The target is a phage protein from an unclassified Hydrogenobaculum.

Target sequence: MEKLELPKDIKDKILATCVNKVLCLEAMKYVYLVKKDDGTLDVAEEFDNIDYHALWFVVLSVVNKARRLLRGESIEDI

Starting antibody Fv, with VH and VL each numbered sequentially: VH: QVQLVQSGAEVKKPGASVKVSCKASGYSFTDYVISWVRQAPGQGLEWMGVILSSGTTFYAQKLQGRVTMTTDTSTSTAYMELRSLRSDDTAVYYCARTVFQIFNVWGQGTTVTVSS VL: DIQMTQSPSSLSASVGDRVTITCRASEDIDILLSWYQQKPGKAPKLLIYAADKLQTGVPSRFSGSGSGTDFTLTISSLQPEDFATYYCQQFNNETTFGQGTKLEIK

Structure prediction before any mutation:
Amino acid sequence: MEKLELPKDIKDKILATCVNKVLCLEAMKYVYLVKKDDGTLDVAEEFDNIDYHALWFVVLSVVNKARRLLRGESIEDI
Amino acid sequence: QVQLVQSGAEVKKPGASVKVSCKASGYSFTDYVISWVRQAPGQGLEWMGVILSSGTTFYAQKLQGRVTMTTDTSTSTAYMELRSLRSDDTAVYYCARTVFQIFNVWGQGTTVTVSS
Amino acid sequence: DIQMTQSPSSLSASVGDRVTITCRASEDIDILLSWYQQKPGKAPKLLIYAADKLQTGVPSRFSGSGSGTDFTLTISSLQPEDFATYYCQQFNNETTFGQGTKLEIK
């Protein structure tokens, strides 16, 4: 599967919905797109900070926002 | 050993600027972000801002327009410059390594005294 | 800004006492709260992150609890080296710290 960076427009939309912009931008560096065999896109993450793994839910929040945008939900809904 | 070492104490007059350095060692500098926190004498901690590894900065609202944070990745050093100093900017200035705004490693602090 | 109010502002306790310090947020911050210890003349030291997670190297007598708006730092058996000021920190929005709780040991 090919690993793709989140598009800038998707990043900007996610950031616009974040209460904590810093937390959100930091989490985004672990989130990427995966092109599946059928040509569709999915969202994945690679959070690898073993010392602070308990903060994985922050990364998952960004994953969920990205998935909702990809399936056509608006900024207001995420 | 992870360590942040800051530049020495400064004495400044009102209206001047100060630039504090924070040299990192013992970790991959670009994998973490640096926050700056200050503490006026006898007072609590006040967050000043953060610089991400991308160079993107976020500053505390009350300091917007007076503060600049930068990094030099070739020397693993972060910088904080505060302009148009006032007497109420007298404080100890800390840099801290940050993970999701958790300040897990702190510099030793730099005392900045602003007096006429 | 989210305001963080600590209670008490100061306290005295004896070695071996159970000490409880509280932190209240002006709005729901989920578990996005950390606790720091600062000894006179020293930089702060991280104790607890994400409300209840103990930082590596911190003694197990320290614990954190809470979610939403009310949070507690507990020292189960106070030691002489625990003389310090304690700060809570929220990071649900632009970081703010509580005003601090000064702990003096009799």

All structures and effects on binding described here are computed predictions, not measurements.

## Variant 1: VL 49

Mutating VL tyrosine 49 to arginine is predicted to boost binding. This framework residue keeps its hydrogen bond to the backbone of the target's Asp51 and its contact with Tyr52, and now also packs against Asp51. (Residues without a VH or VL label are the target's.) The positive charge may suit the acidic neighbour, although no salt bridge appears and VL Gln55 loses its hydrogen bond to Tyr52. This variant becomes the parent.

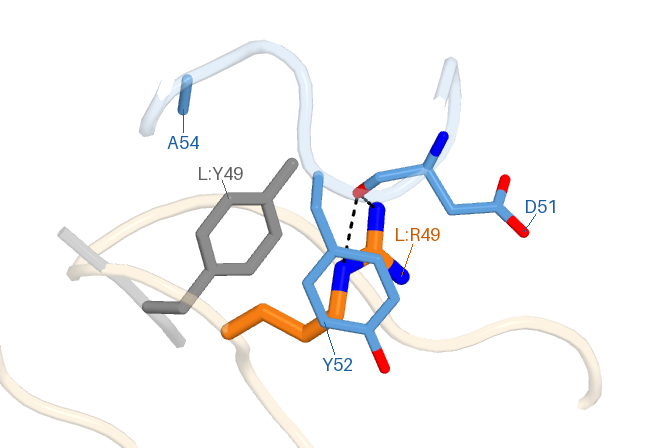
VL tyrosine 49 to arginine beside Asp51, Tyr52 and Ala54, with the old side chain gray, the new one orange and the target blue. These views use one predicted model apiece and draw its polar contacts as dashes; a bond that most other predictions lack is treated as absent in the text.

## Variant 2: VH 33, VL 32 and 91

Together, VH valine 33 to alanine, VL leucine 32 to phenylalanine and VL phenylalanine 91 to tyrosine are predicted to diminish binding sharply. In the parent these positions meet Glu26, Phe57 and the Asn20/Leu23/Leu55 patch, respectively. The variant cannot be placed reliably on the target, and no single mutation can be blamed.

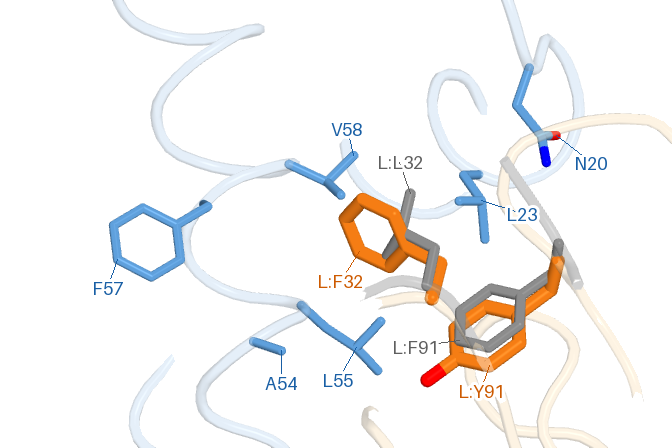
VL phenylalanine 91 to tyrosine and leucine 32 to phenylalanine, with Asn20, Leu23, Leu55 and Phe57.

## Variant 3: VH 58 and 104, VL 32

Combining VH phenylalanine 58 to methionine, VH asparagine 104 to tryptophan and VL leucine 32 to methionine is predicted to diminish binding greatly. The original residues cover Lys21, Val22 and Leu25, hydrogen-bond to Tyr52, and touch Phe57, respectively. With no dependable model of the complex, the cause remains open.

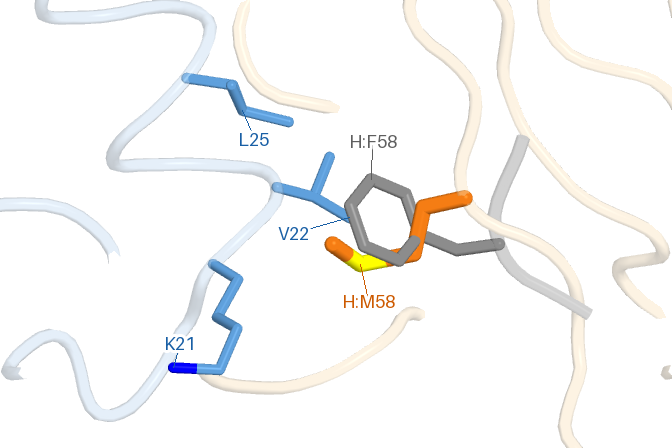
VH phenylalanine 58 to methionine near Lys21, Val22 and Leu25.

## Variant 4: VL 32 and 92

VL leucine 32 to phenylalanine with VL asparagine 92 to tyrosine is predicted to boost binding. In CDR-L1, VL Leu32 reached only Phe57, whereas the ring also meets Leu23, Leu55 and Val58. In CDR-L3, VL Tyr92 rests against Val19, which the asparagine only grazed. Both plausibly bury more nonpolar surface, and the pair is carried forward.

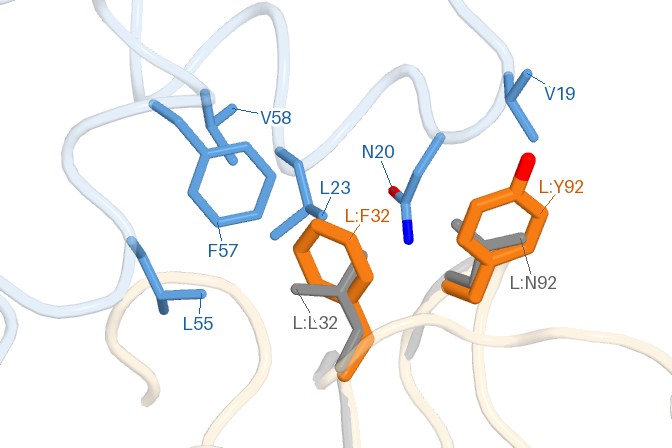
VL leucine 32 to phenylalanine and asparagine 92 to tyrosine, with Val19, Leu23, Leu55, Phe57 and Val58.

## Variant 5: VL 91 and 92

Changing VL phenylalanine 91 to tryptophan and VL tyrosine 92 to leucine is predicted to diminish binding severely. The parent's rings contact Leu23, Leu55 and Val19. Their replacements yield no trustworthy pose, so the lost interactions cannot be traced.

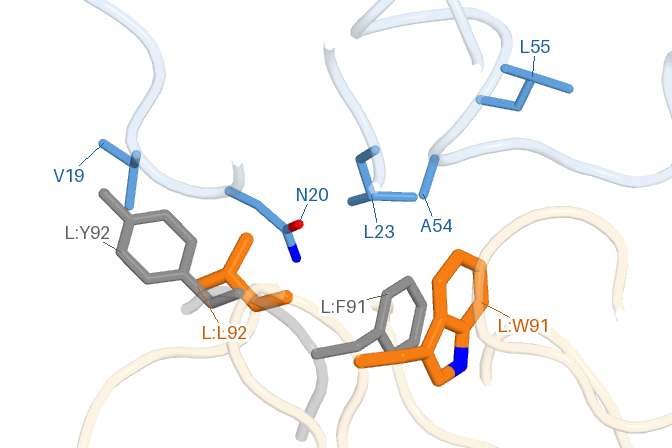
VL phenylalanine 91 to tryptophan and tyrosine 92 to leucine, with Val19, Asn20, Leu23 and Leu55.

## Variant 6: VH 100, VL 30 and 32

VH phenylalanine 100 to leucine, VL aspartate 30 to glutamine and VL phenylalanine 32 to isoleucine are jointly predicted to diminish binding. VH Leu100 retains the CDR-H3 contacts with Leu23, Glu26, Ala27, Phe47 and Leu55, and VL 30 remains peripheral. VL Ile32, however, keeps only Phe57, suggesting that a smaller side chain underfills this hydrophobic patch.

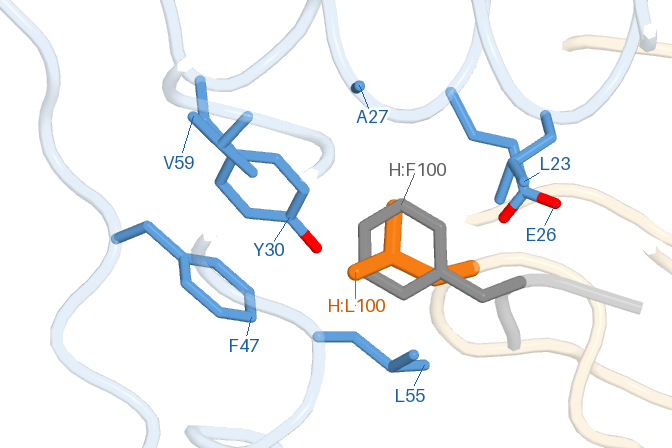
VH phenylalanine 100 to leucine among Leu23, Glu26, Ala27, Phe47 and Leu55.

## Variant 7: VL 49

Reverting VL arginine 49 to tyrosine is predicted to leave binding essentially unchanged. The tyrosine gives up Asp51 but packs against Tyr52 and Leu55, while VH Phe100 gains Tyr30, Val58 and Val59. Arginine's earlier advantage thus seems to depend on its surroundings. The parent retains arginine.

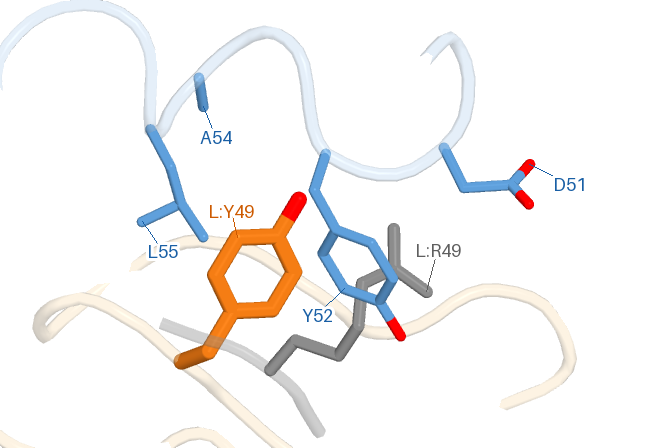
VL arginine 49 to tyrosine beside Asp51, Tyr52 and Leu55.

## Variant 8: VH 31, 58 and 100

With VH aspartate 31 to isoleucine, phenylalanine 58 to methionine and phenylalanine 100 to asparagine, binding is predicted to diminish steeply. No reliable pose emerges. A polar asparagine should suit the largely hydrophobic pocket around VH 100 poorly, but the other mutations also alter contacting residues, at Lys29 and around Val22.

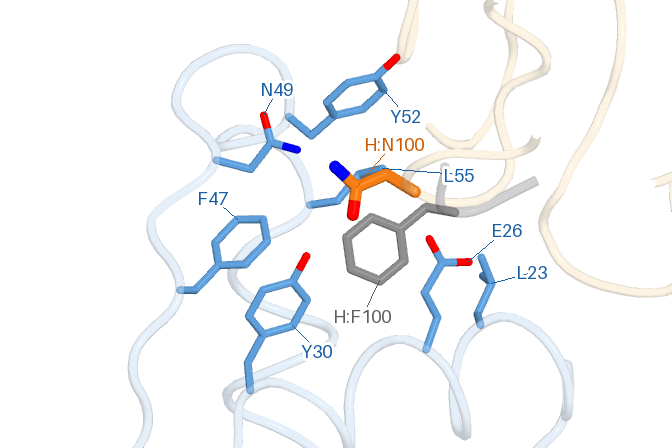
VH phenylalanine 100 to asparagine, laid onto the parent's pose, with Leu23, Glu26, Phe47 and Leu55.

## Variant 9: VH 52, 58 and 102

VH leucine 52 to methionine, phenylalanine 58 to tryptophan and isoleucine 102 to methionine are predicted to diminish binding substantially. In CDR-H2, VH Met52 adds Val22 to its Leu25 contact, while VH Trp58 loses Leu25. VH Met102 still touches Tyr52. These modest shifts do not readily explain so large a loss.

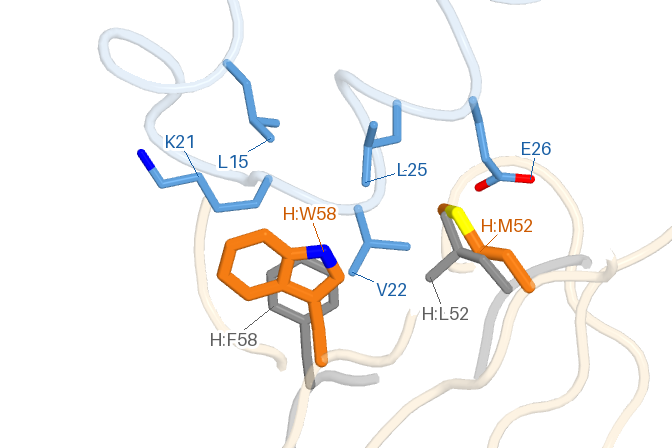
VH phenylalanine 58 to tryptophan and leucine 52 to methionine, with Lys21, Val22 and Leu25.

## Variant 10: VL 53

On its own, VL lysine 53 to phenylalanine is predicted to diminish binding. Either side chain in this CDR-L2 position touches just Ala54, and nearby VL Ala50 loses Leu55. In this setting the ring apparently finds little extra surface to cover.

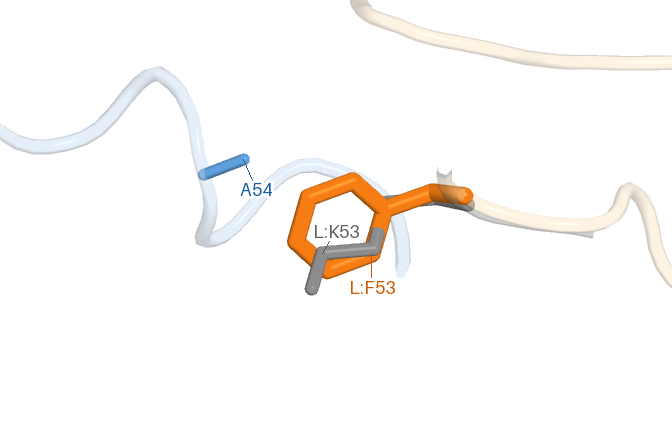
VL lysine 53 to phenylalanine beside Ala54.

## Variant 11: VL 91

VL phenylalanine 91 to tryptophan alone is predicted to diminish binding markedly. The backbone hydrogen bond to Asn20 and the packing against Leu23 and Leu55 persist, but VL Ile31 loses Ala54 and Phe57, and VL Phe32 loses Leu55. The larger ring may displace the neighbouring CDR-L1, and could account for the result of variant 5.

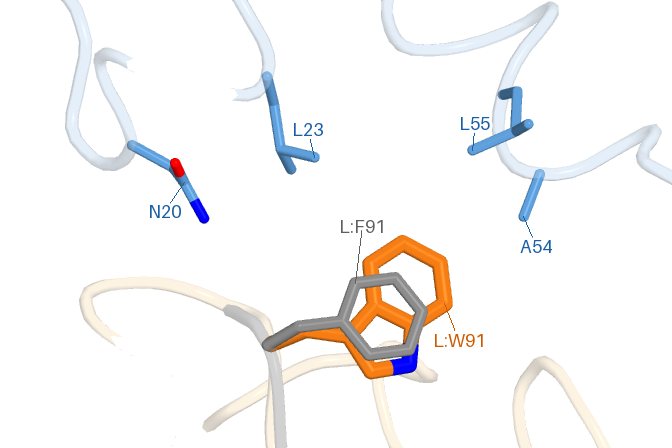
VL phenylalanine 91 to tryptophan, with Asn20, Leu23, Ala54 and Leu55.

## Variant 12: VH 58, VL 30 and 49

The set of VH phenylalanine 58 to asparagine, VL aspartate 30 to glutamate and VL arginine 49 to isoleucine is predicted to diminish binding. VH Asn58 keeps Val22 but no longer reaches Lys21 or Leu25. VL Ile49 keeps Tyr52 but loses Asp51, and VL Glu30 stays marginal. The thinner packing may explain the decline, though the contributions cannot be separated.

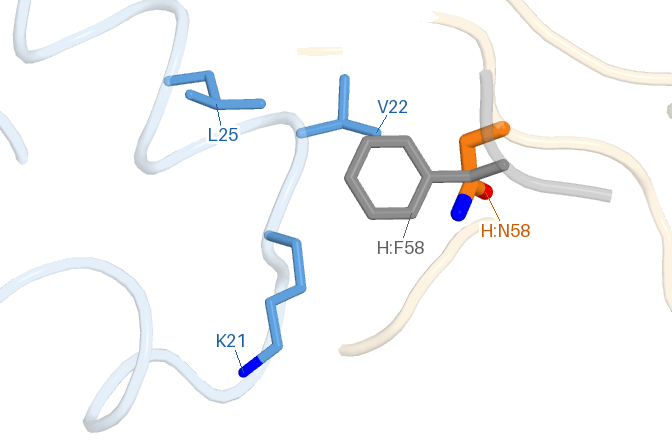
VH phenylalanine 58 to asparagine near Lys21, Val22 and Leu25.

## Variant 13: VH 98

Replacing VH threonine 98 with lysine is predicted to diminish binding drastically. The threonine only brushes Glu26, and the variant has no credible pose. A long, charged side chain may not fit at the base of CDR-H3.

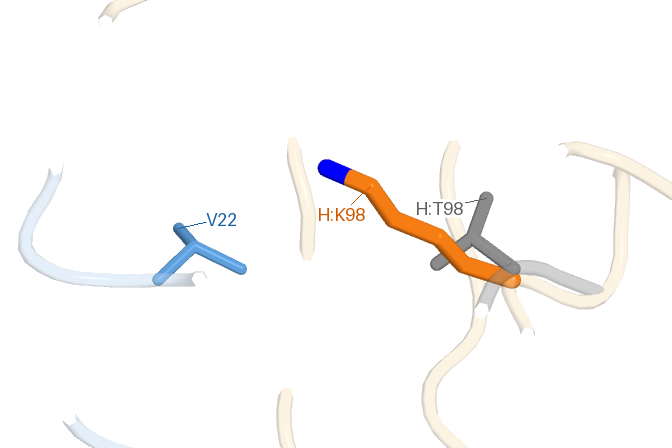
VH threonine 98 to lysine, laid onto the parent's pose, near Val22.

## Variant 14: VH 98

For VH threonine 98 to arginine, binding is predicted to diminish heavily. Again the pose is unreliable. Since neither basic residue profits from the nearby Glu26, space or loop shape probably matters more here than charge pairing.

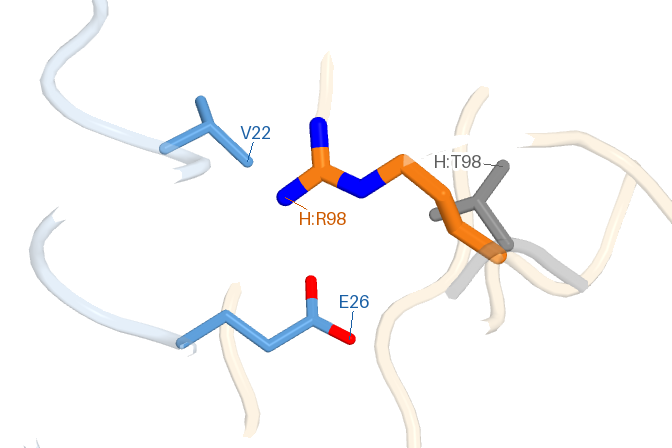
VH threonine 98 to arginine, laid onto the parent's pose, near Val22 and Glu26.

## Variant 15: VL 91

VL phenylalanine 91 to tyrosine is predicted to diminish binding strongly. The backbone still bonds to Asn20, but the ring loses Leu23 and Leu55. Together with the tryptophan result, this suggests a snug nonpolar site with little room even for a hydroxyl. The mutation may also explain variant 2.

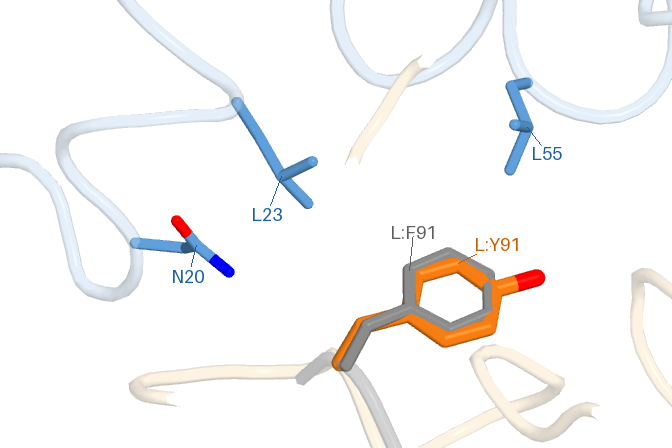
VL phenylalanine 91 to tyrosine, with Asn20, Leu23 and Leu55.

## Variant 16: VH 104

Exchanging VH asparagine 104 for valine is predicted to make little difference to binding. The hydrogen bond to Tyr52 disappears, while VH Asp31 gains a salt bridge with Lys29. That hydrogen bond appears dispensable or compensated, and the parent stands.

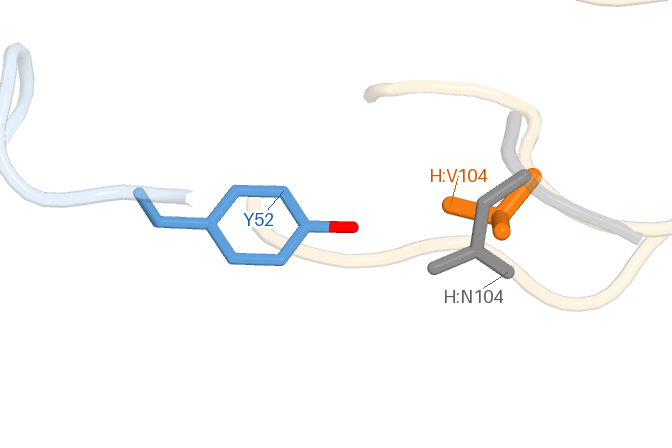
VH asparagine 104 to valine beside Tyr52.

## Variant 17: VL 49, 50 and 53

VL arginine 49 to tyrosine, alanine 50 to isoleucine and lysine 53 to phenylalanine are together predicted to boost binding. VL Ile50 spans Ala54, Leu55 and Phe57, where alanine touched only Leu55. VL Tyr49 keeps Tyr52 but not Asp51, and VL Phe53 stays on Ala54. Elsewhere, VH Tyr32 gains a hydrogen bond to Asn49 and packing against Tyr52. The tyrosine alone was neutral and the phenylalanine unfavourable, so the isoleucine is the likely driver, although it is untested alone. All three are retained.

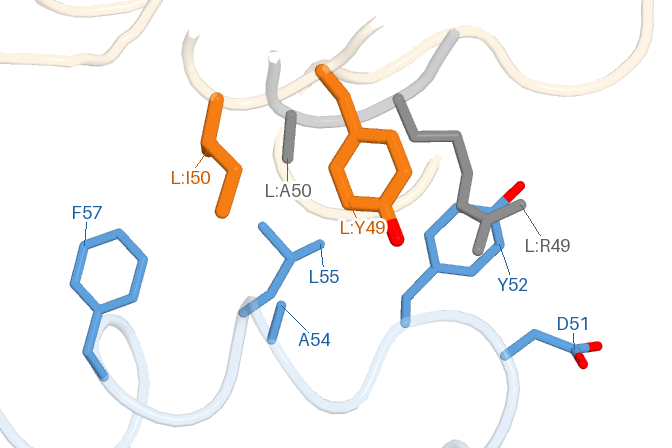
VL arginine 49 to tyrosine and alanine 50 to isoleucine, with Asp51, Tyr52, Ala54, Leu55 and Phe57.

## What the predictions favor

Variant 17 is the best design overall, with a confidently modelled interface and far stronger predicted binding than the start. It differs from the start by VL Phe32, Ile50, Phe53 and Tyr92.

Final sequence: VH: QVQLVQSGAEVKKPGASVKVSCKASGYSFTDYVISWVRQAPGQGLEWMGVILSSGTTFYAQKLQGRVTMTTDTSTSTAYMELRSLRSDDTAVYYCARTVFQIFNVWGQGTTVTVSS VL: DIQMTQSPSSLSASVGDRVTITCRASEDIDIFLSWYQQKPGKAPKLLIYIADFLQTGVPSRFSGSGSGTDFTLTISSLQPEDFATYYCQQFYNETTFGQGTKLEIK

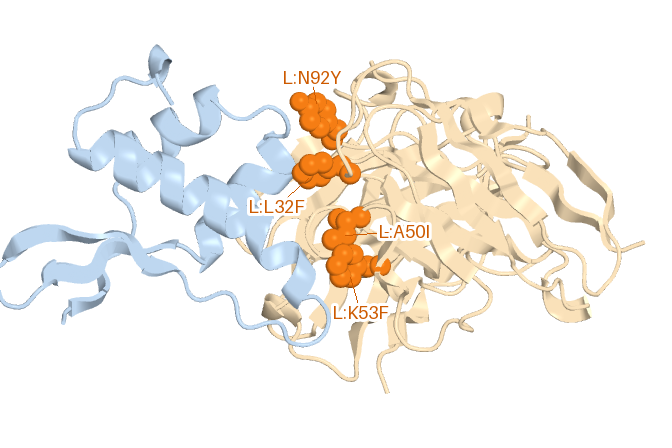
The final complex, with the target pale blue, the binder pale orange and side chains that differ from the start as orange spheres.

The predictions favor closely fitted hydrophobic side chains against the target's helices. VH Phe100 sits among Leu23, Ala27, Tyr30, Phe47, Leu55, Val58 and Val59, with its backbone bonded to Glu26. VH Phe58 covers Lys21, Val22 and Leu25, and VL Phe91 packs against Leu23 while its backbone bonds to Asn20. Gains accompany larger nonpolar residues around Leu55 and Phe57, namely an aromatic at VL 32 and isoleucine at VL 50, along with tyrosine at VL 92 over Val19. VL 49 accepts arginine or tyrosine beside Tyr52, and VH 104 tolerates valine.

The clearest changes to avoid are tyrosine or tryptophan at VL 91 and lysine or arginine at VH 98. Phenylalanine at VL 53 is favored only alongside the neighbouring mutations. Every replacement of VH Phe58 or Phe100 accompanies weaker predicted binding, though always in combination, so keeping both rings is the cautious choice.